Side-chain edits in an antibody Fv against Cytophagales thymidylate synthase

The surface this antibody covers on its target, thymidylate synthase from Cytophagales, is mostly helical, with a short strand and a few loop residues alongside. It mixes aliphatic side chains and tyrosines with several aspartates and glutamates. The structures and outcomes described here are all computed, and none has been measured.

Target sequence, possibly a single domain of the protein: MSTKYKLSDQQVSTSFSEESVILNHTKGTYYNLNEVGTLIWNVLQKQEADAPFLAEKVAEEYDVSAHECLPDIQSVLDDLVNEQLVEKIQ

Starting Fv: VH: QVQLVQSGAEVKKPGASVKVSCKAFGYTLNIYYIHWVRQAPGQGLEWVGWIDFYSGNTKYAQKFQGRVTMTRDTSISTAYMELSRLRSDDTAVYYCAREPLLSLFAKLLVWGQGTMVTVSS VL: DIQMTQSPSSVSASVGDRVTIACRASQDISYFLNWYQQRPGKAPQLLIYAASRLESGVPSRFSGSGSGTDFTLTINSLQPEDFATYYCQQNYGSSWTFGGGTKLEIK

Co-folded model of the target and the binder:
């Protein structure tokens, strides 16, 4: 039973090719996502997702093991939640 | 559990070149940058540049542009930094450090043990 | 290049003291600021990222604050292992730069 995540209402974002700029309009902070972070962000723009699903998407694009990515994906999600850019779904 | 292990100390004469290696152990992912940072004896840290281990793309500090070349061999998980036309003020410990790309924030999380390069007549 | 200025360049303190180290950027770098600790003869280790985020495994007596141009590393209740050199580092620009370092010595 994996925790799902969705984009927060406290942000607005725009994506350019393989990068993203995010504003947390509650905190007034800007974030730049690299190409890997943008891949994750683009999935969450279209749907709710859990960490295993996001790991599979990264694995498809970068020809790496989804299992080996999972800890890093979880760390990214934790950071996104802490920055109030992403929310956990109960 | 992730380690970066660098090649041994080098002694070089002015005008020569040096190539330092940095081998990664304990993980299989290729999606990270390897940064090179040097430290002259008794001095602070100085950024040399990075290589994207996945793509092979590089970025060098302006000071080193034209003298440094960074490469990697993905088959043996090893990054290299070559510095040419060595001068005495290139004497320093050269560190490699890993920046994970699966991260919201850029940071140098894992560091090699350093390689002393001494340039003397 | 973005210059990073640390102060003081050295500080003497006793175990149990509170120490504050400052770092100033030559331009607004938002929160793109890391802090590293370097013990004598060792490679640097990451302490703080994104100005205020504590890296996993780093003791809670370390904290970072600031944004824009002025940043602070604070060490509460110094321990013997904290006597080291501390570097700030900006990753806002395409070229990264470190501060000159602050050496923390035992009194």
């Amino acid at each position: 039973m994996s925790t799902k995540y969705k984009l927060s209402d406290q942000q607005v974002s725009t994506s350019f090719s393989e990068e993203s700029v995010i504003l947390n309009h509650t905190k007034g902070t800007y974030y730049n996502l690299n190409e890997v972070g943008t891949l994750i962000w683009n999935v969450l723009q279209k749907q709710e997702a859990d960490a295993p699903f996001l790991a599979e998407k990264v694995a498809e694009e970068y020809d790496v093991s989804a299992h080996e990515c999972l800890p890093d994906i979880q760390s990214v999600l934790d950071d996104l939640v802490n920055e109030q850019l992403v929310e956990k779904i109960q | 559990q992730v380690q970066l292990v660098q090649s041994g100390a080098e002694v070089k004469k002015p005008g020569a070149s040096v190539k330092v290696s940095c081998k990664a152990f304990g993980y299989t992912l290729n999606i990270y940058y390897i940064h090179w940072v040097r430290q002259a004896p008794g001095q602070g840290l100085e950024w040399v540049g990075w290589i994207d281990f996945y793509s092979g793309n590089t970025k060098y500090a302006q000071k080193f542009q034209g003298r440094v070349t960074m490469t990697r061999d993905t088959s043996i998980s090893t990054a290299y930094m070559e510095l040419s036309r060595l001068r005495s003020d290139d004497t320093a410990v050269y560190y490699c450090a890993r920046e994970p790309l699966l991260s919201l924030f850029a940071k140098l999380l894992v560091w090699g043990q350093g390689t002393m390069v001494t340039v003397s007549s | 290049d973005i210059q990073m200025t640390q102060s003081p360049s050295s500080v003497s303190a006793s175990v149990g003291d509170r120490v504050t180290i400052a770092c100033r950027a030559s331009q607004d770098i938002s929160y793109f600021l890391n802090w590293y600790q370097q013990r004598p003869g060792k490679a640097p280790q990451l302490l703080i990222y994104a100005a205020s985020r504590l890296e996993s495994g780093v003791p809670s007596r370390f904290s970072g604050s600031g944004s824009g141009t002025d940043f602070t590393l604070t060490i509460n209740s110094l321990q013997p292992e904290d006597f080291a050199t501390y570097y700030c580092q900006q990753n806002y620009g395409s070229s990264w730069t470190f501060g000159g370092g602050t050496k923390l010595e035992i009194k």

Heavy- and light-chain residues carry the prefixes H: and L:, and residues without a prefix belong to the target. Numbering is sequential along each chain and follows no antibody scheme.

In the starting model, CDR-H3 lays H:L101, H:L102, H:L104 and H:F105 across the site, from V36 and V58 to L80 and E83. The other heavy-chain loops meet Y62, and the light chain reaches Y30, Y31, D79 and E83. Each candidate is made from the running best, initially this Fv, and compared with it.

1. H:L104R/L:Y31V changes a CDR-H3 leucine that rests on D79 and L80, and a CDR-L1 tyrosine that lies against target Y31 and hydrogen-bonds to the Y30 backbone. Predicted affinity decreases sharply, and the model cannot place the Fv reliably. A charged arginine may fit poorly beside L80, and valine cannot make the tyrosine's hydrogen bond, but the two effects cannot be separated here.

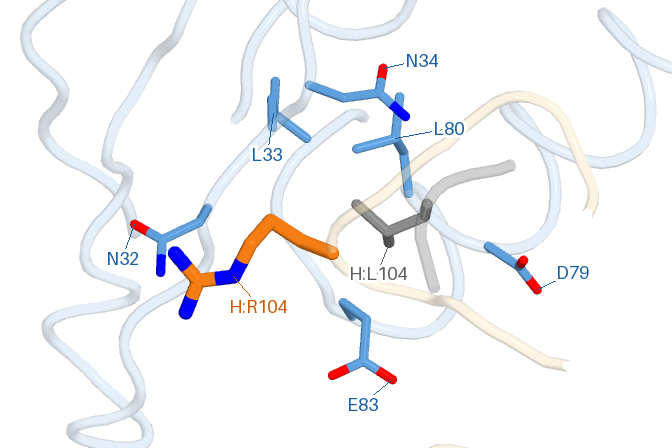
H:L104R overlaid on the earlier pose near L33, D79, L80 and E83, with the old side chain gray, the new one orange and target residues blue. In every panel, a dashed line is a polar contact in that particular model; the description keeps to bonds found in a majority of the models.

2. H:Y54S replaces a CDR-H2 tyrosine that leans on Y62. The candidate underperforms in silico. Serine only grazes Y62, probably because it is too short to cover the ring.

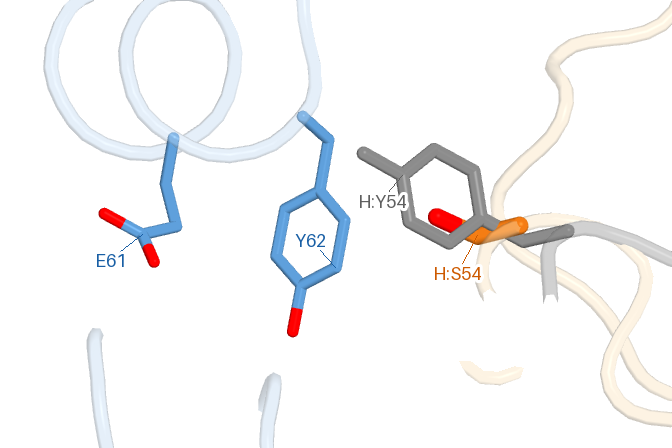
H:Y54S beside target E61 and Y62.

3. H:Y54M puts methionine at that same contact with Y62. Predicted binding is essentially unchanged, and tyrosine stays. Methionine still lies against Y62, which, taken with the serine result, suggests that reach and packing surface matter more here than aromaticity.

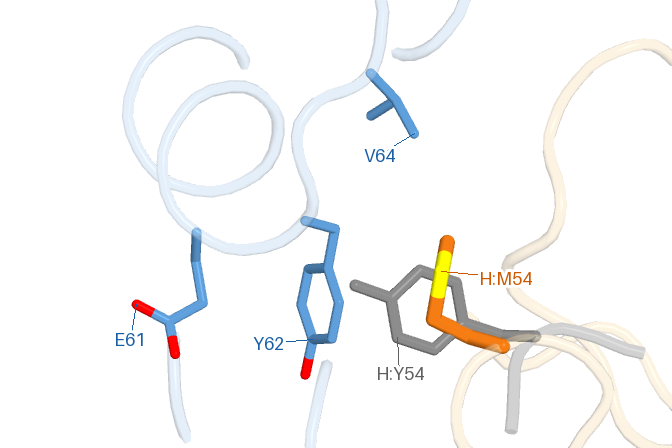
H:Y54M with target E61, Y62 and V64.

4. L:Y31H edits the CDR-L1 tyrosine that touches target Y31 and bonds to the Y30 backbone. Predicted binding is improved, and this becomes the running best. Histidine keeps the contact with Y31 and trades the backbone hydrogen bond for one to E83, while H:T28 loses its bond to E68 in this model. A compact ring that can donate a hydrogen bond plausibly suits a spot between a tyrosine and a carboxylate.

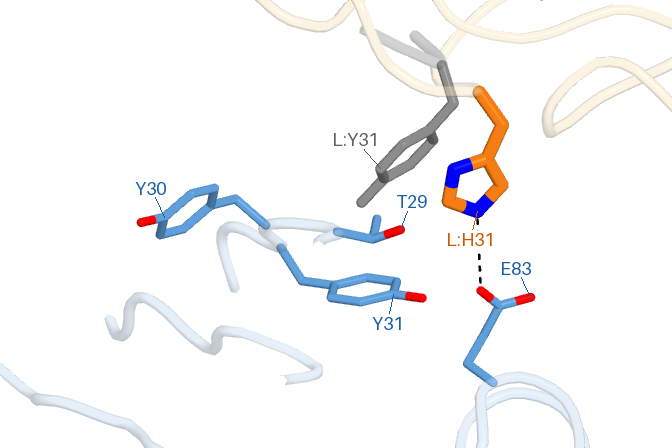
L:Y31H among target T29, Y30, Y31 and E83.

5. H:I31L swaps a CDR-H1 isoleucine, which contacts Y62, for its isomer. It outperforms the running best in silico and is carried forward. Leucine reaches V36 and V64 as well as Y62. Elsewhere, H:L104 picks up target Y31 and H:L102 loses C69. Moving the branch one carbon away from the backbone probably lets the side chain fill this hydrophobic patch more fully.

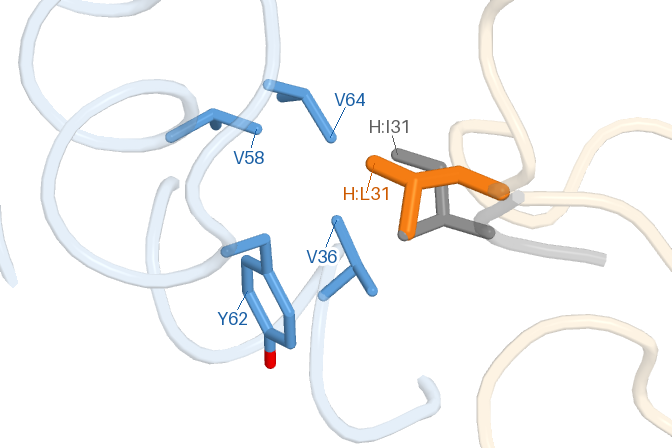
H:I31L with target V36, V58, Y62 and V64.

6. H:T28N changes the CDR-H1 threonine that hydrogen-bonds to E68 in some models. Predicted affinity holds about level, so the edit is set aside. Asparagine bonds to the D63 backbone instead, and H:L31 gains contact with V58. This looks like an even exchange of polar contacts.

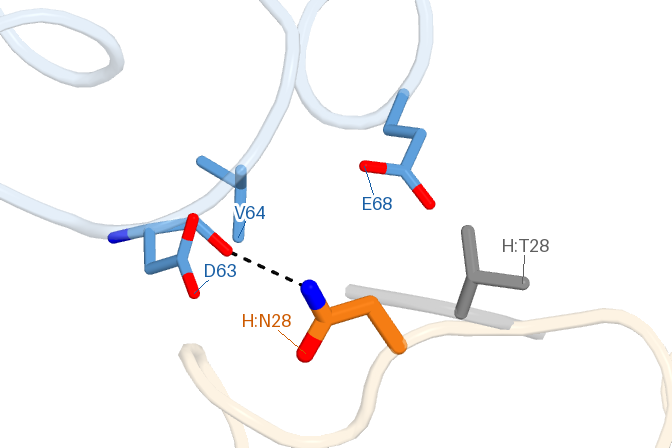
H:T28N near target D63, V64 and E68.

7. H:R98N removes an arginine at the base of CDR-H3 that has no consistent contact with the target. Predicted binding stays much the same, and the running best stands. Asparagine does not engage the target either. H:N30 gains a hydrogen bond to the Y62 backbone, H:Y33 gains one to E35, and H:L31 reaches V58, so extra modelled contacts need not mean a better design.

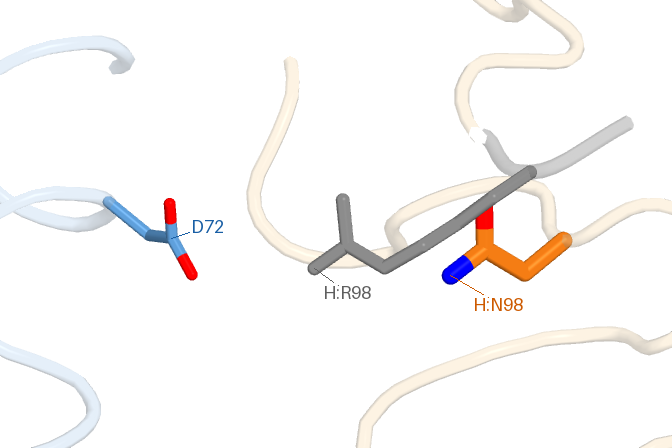
H:R98N shown with target D72.

8. H:F105H alters the CDR-H3 phenylalanine that sits against Y31, D79 and E83. The edit is expected to hurt badly. Histidine retains only the contact with E83. Its smaller, more polar ring probably cannot replace the broad nonpolar face that phenylalanine offers to target Y31.

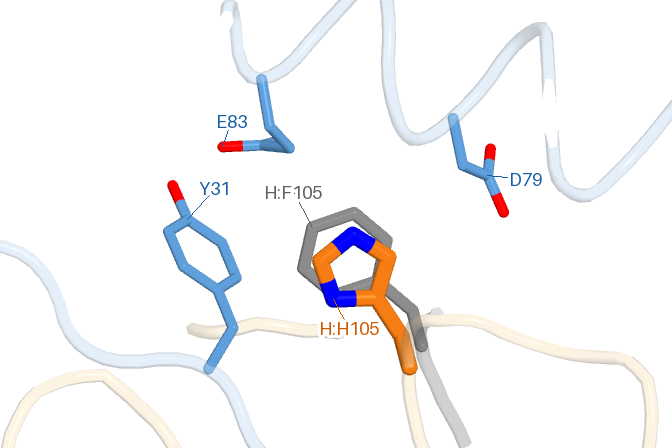
H:F105H beside target Y31, D79 and E83.

9. H:Y33F takes the hydroxyl off a CDR-H1 tyrosine that just brushes N34. Predicted affinity decreases. Phenylalanine makes no lasting contact with the target, though losing so faint a touch does little to explain the result.

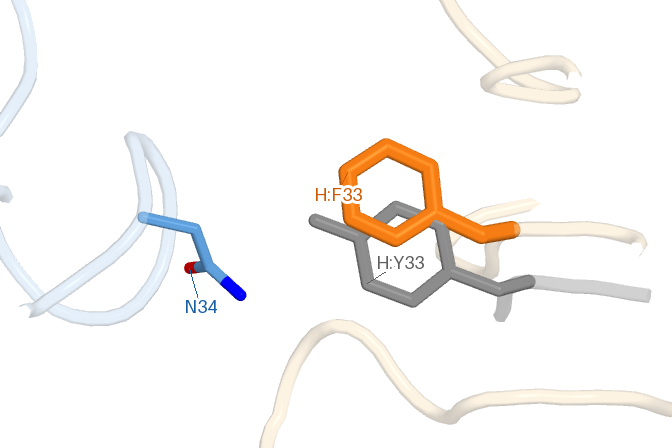
H:Y33F near target N34.

10. L:S30T adds a methyl group to a CDR-L1 serine in marginal contact with T29. Predicted binding is reduced. Threonine has no persistent target contact. Its branching might disturb the loop, but the contacts give no clear cause.

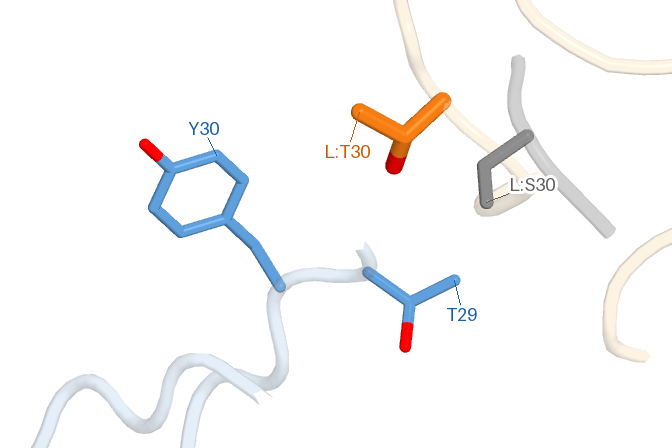
L:S30T with target T29 and Y30.

11. H:Y33L returns to the tyrosine that skims N34, this time with an aliphatic replacement. Predicted binding is about unchanged, and tyrosine is retained. Like phenylalanine, leucine lacks both the hydroxyl and any steady target contact, so the missing hydroxyl alone cannot account for candidate 9.

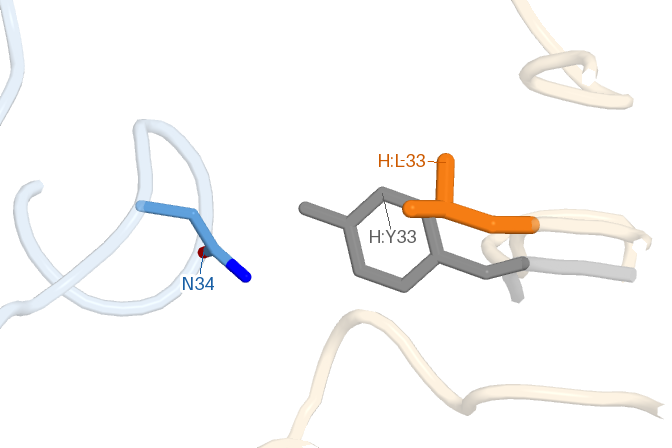
H:Y33L near target N34.

12. H:L104I moves the branch of the CDR-H3 leucine, which now touches Y31, D79, L80 and E83. This candidate underperforms in silico. Isoleucine keeps D79 and L80 and adds L33, but gives up Y31 and E83. Since size and hydrophobicity hardly change, shape is the likely cause.

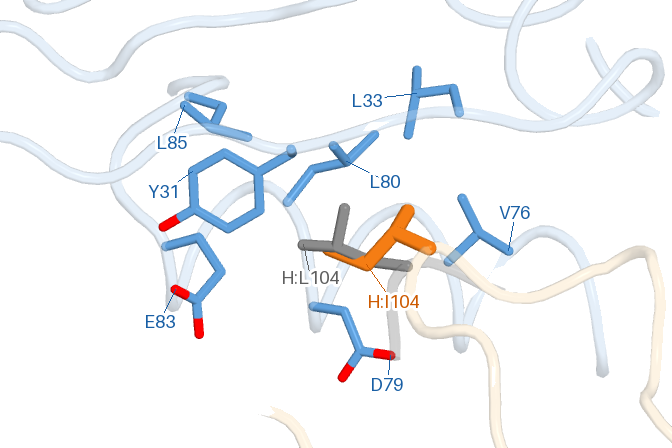
H:L104I among target Y31, L33, D79, L80 and E83.

13. H:F105Y adds a hydroxyl to the ring that meets Y31, D79 and E83. The edit is expected to hurt. Tyrosine stays against D79 and E83 and forms a hydrogen bond to E83, but it loses target Y31, and H:L104 loses E83. Accommodating the hydroxyl may shift the ring, costing more in packing than the bond returns.

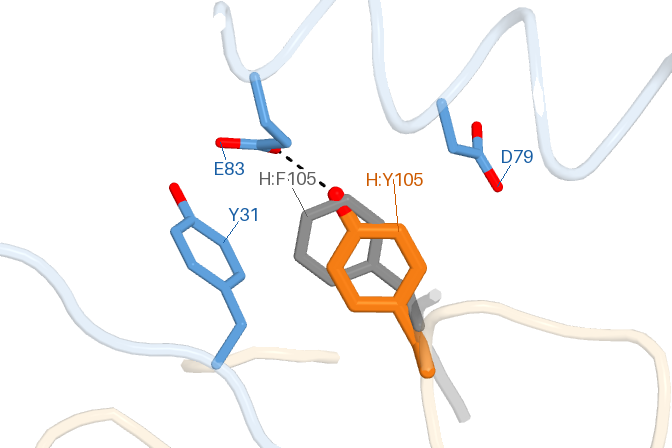
H:F105Y with target Y31, D79 and E83.

14. H:F105K replaces the same phenylalanine with a flexible, positively charged side chain, next to Y31 and the acidic D79 and E83. Predicted binding is greatly reduced. No dependable pose emerges, so there are no new contacts to read. Together with histidine and tyrosine, the result suggests that this spot needs a nonpolar ring despite the acids around it.

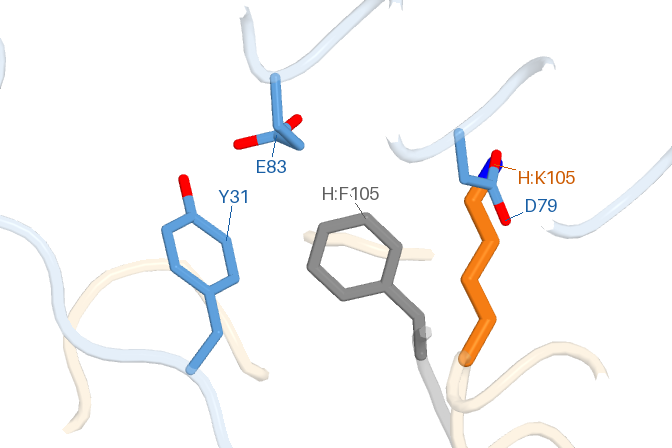
H:F105K overlaid on the earlier pose, with target Y31, D79 and E83.

15. H:L31V shortens the CDR-H1 leucine that spans V36, Y62 and V64. The candidate underperforms by a wide margin in silico. Valine touches E35, V36 and Y62 but misses V64. In the light chain, L:H31 gains packing against E83, and L:F32 against T29 and Y31, which hints that the Fv settles differently. Like isoleucine, valine branches close to the backbone and seems to lack the necessary reach.

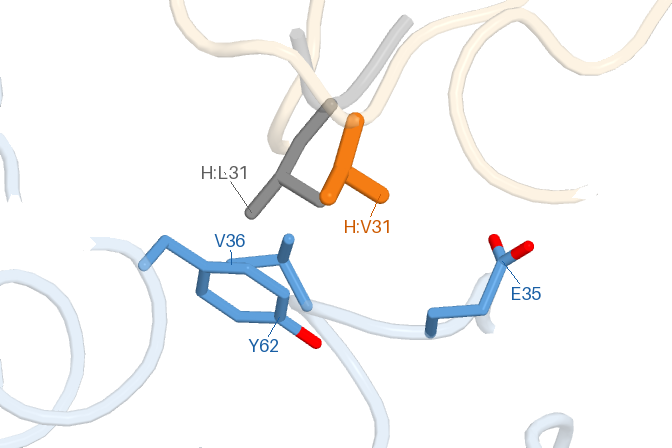
H:L31V with the old binder overlaid on the new pose, beside target E35, V36 and Y62.

16. H:L104G removes the side chain that contacts Y31, D79, L80 and E83. Predicted affinity decreases steeply, and the position of the Fv becomes uncertain. Glycine probably leaves a gap over L80 and may also loosen CDR-H3.

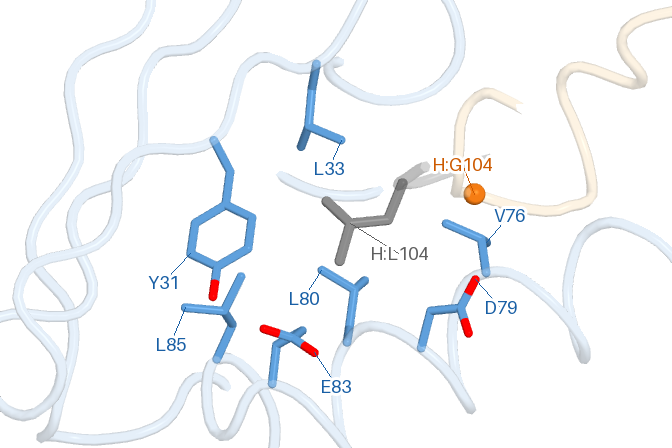
H:L104G overlaid on the earlier pose, among target Y31, L33, D79, L80 and E83.

17. H:T28N/H:P100N changes the threonine that can bond to E68, together with a CDR-H3 proline that lightly touches D72. Predicted affinity increases, and both edits enter the running best. H:N100 hydrogen-bonds to D72, while H:N28 only skims D63 and V64. H:N30 gains bonds to the backbones of Y62 and D63, and H:L31 reaches V58. Because H:T28N alone is neutral in candidate 6, the gain likely comes from H:P100N or from the combination. Asparagine can donate a hydrogen bond to the carboxylate, which proline cannot.

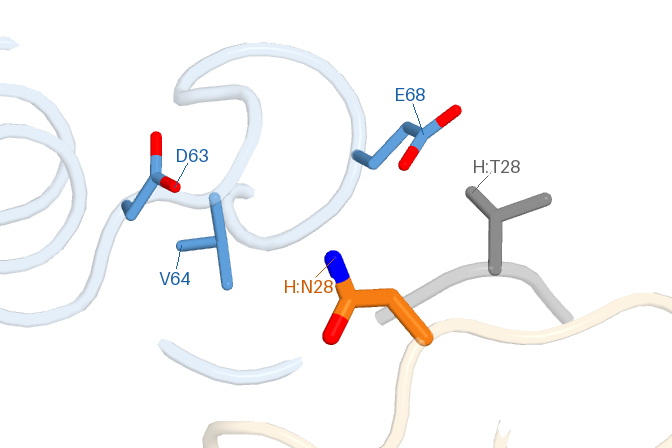
The H:T28N edit near target D63, V64 and E68.

18. H:Y54H/L:Y92F edits the CDR-H2 tyrosine, now resting on Y62 and bonded to the E61 backbone, and a CDR-L3 tyrosine that contacts Y30. Predicted binding is roughly unchanged, and neither edit is kept. H:H54 holds on to Y62 without the E61 bond, L:F92 leaves Y30 and merely brushes N32, and H:N30 loses its bond to D63. These lost contacts appear dispensable, although the edits could be offsetting each other.

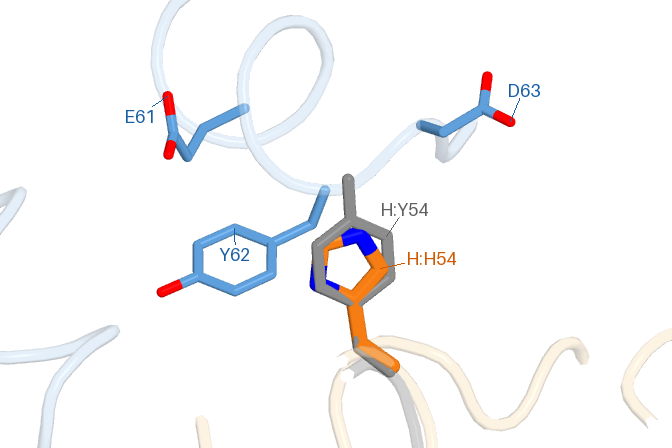
The H:Y54H edit beside target E61, Y62 and D63.

The best design overall is candidate 17, which carries H:T28N/H:I31L/H:P100N and L:Y31H. It far outperforms the starting Fv in silico, and its interface is predicted with confidence.

Final Fv: VH: QVQLVQSGAEVKKPGASVKVSCKAFGYNLNLYYIHWVRQAPGQGLEWVGWIDFYSGNTKYAQKFQGRVTMTRDTSISTAYMELSRLRSDDTAVYYCARENLLSLFAKLLVWGQGTMVTVSS VL: DIQMTQSPSSVSASVGDRVTIACRASQDISHFLNWYQQRPGKAPQLLIYAASRLESGVPSRFSGSGSGTDFTLTINSLQPEDFATYYCQQNYGSSWTFGGGTKLEIK

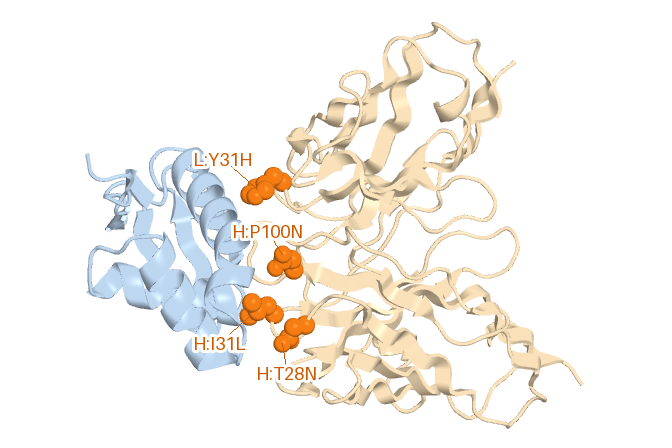
The whole final complex, with the target pale blue, the binder pale orange and the side chains that differ from the start as orange spheres.

The predictions favor a closely fitted hydrophobic core on this target. In CDR-H3, that means leucine at H:104, over Y31, D79, L80 and E83, and phenylalanine at H:105, against Y31 and E83. In CDR-H1, it means leucine at H:31, reaching V36, V58, Y62 and V64. H:L101 and H:L102 cover the area around V36, although no candidate tests them. H:54 is more tolerant and seems mainly to need enough bulk to lie on Y62.

Around that core, the predictions favor compact hydrogen-bond donors near the target's acids, namely asparagine at H:100 beside D72, tested only together with H:T28N, and histidine at L:31. The histidine's bond to E83 is absent from the final model, so the reason for that preference is less certain.

The edits to avoid are those that shrink the side chains at H:31, H:54 or H:104, put a beta-branched residue in place of leucine at H:31 or H:104, or add polarity or charge at H:105. Even conservative edits with little target contact, such as H:Y33F and L:S30T, can lower predicted affinity. Although the site is rich in acids, neither candidate that puts a positive charge into the core fares well, and the models favor keeping its nonpolar packing intact.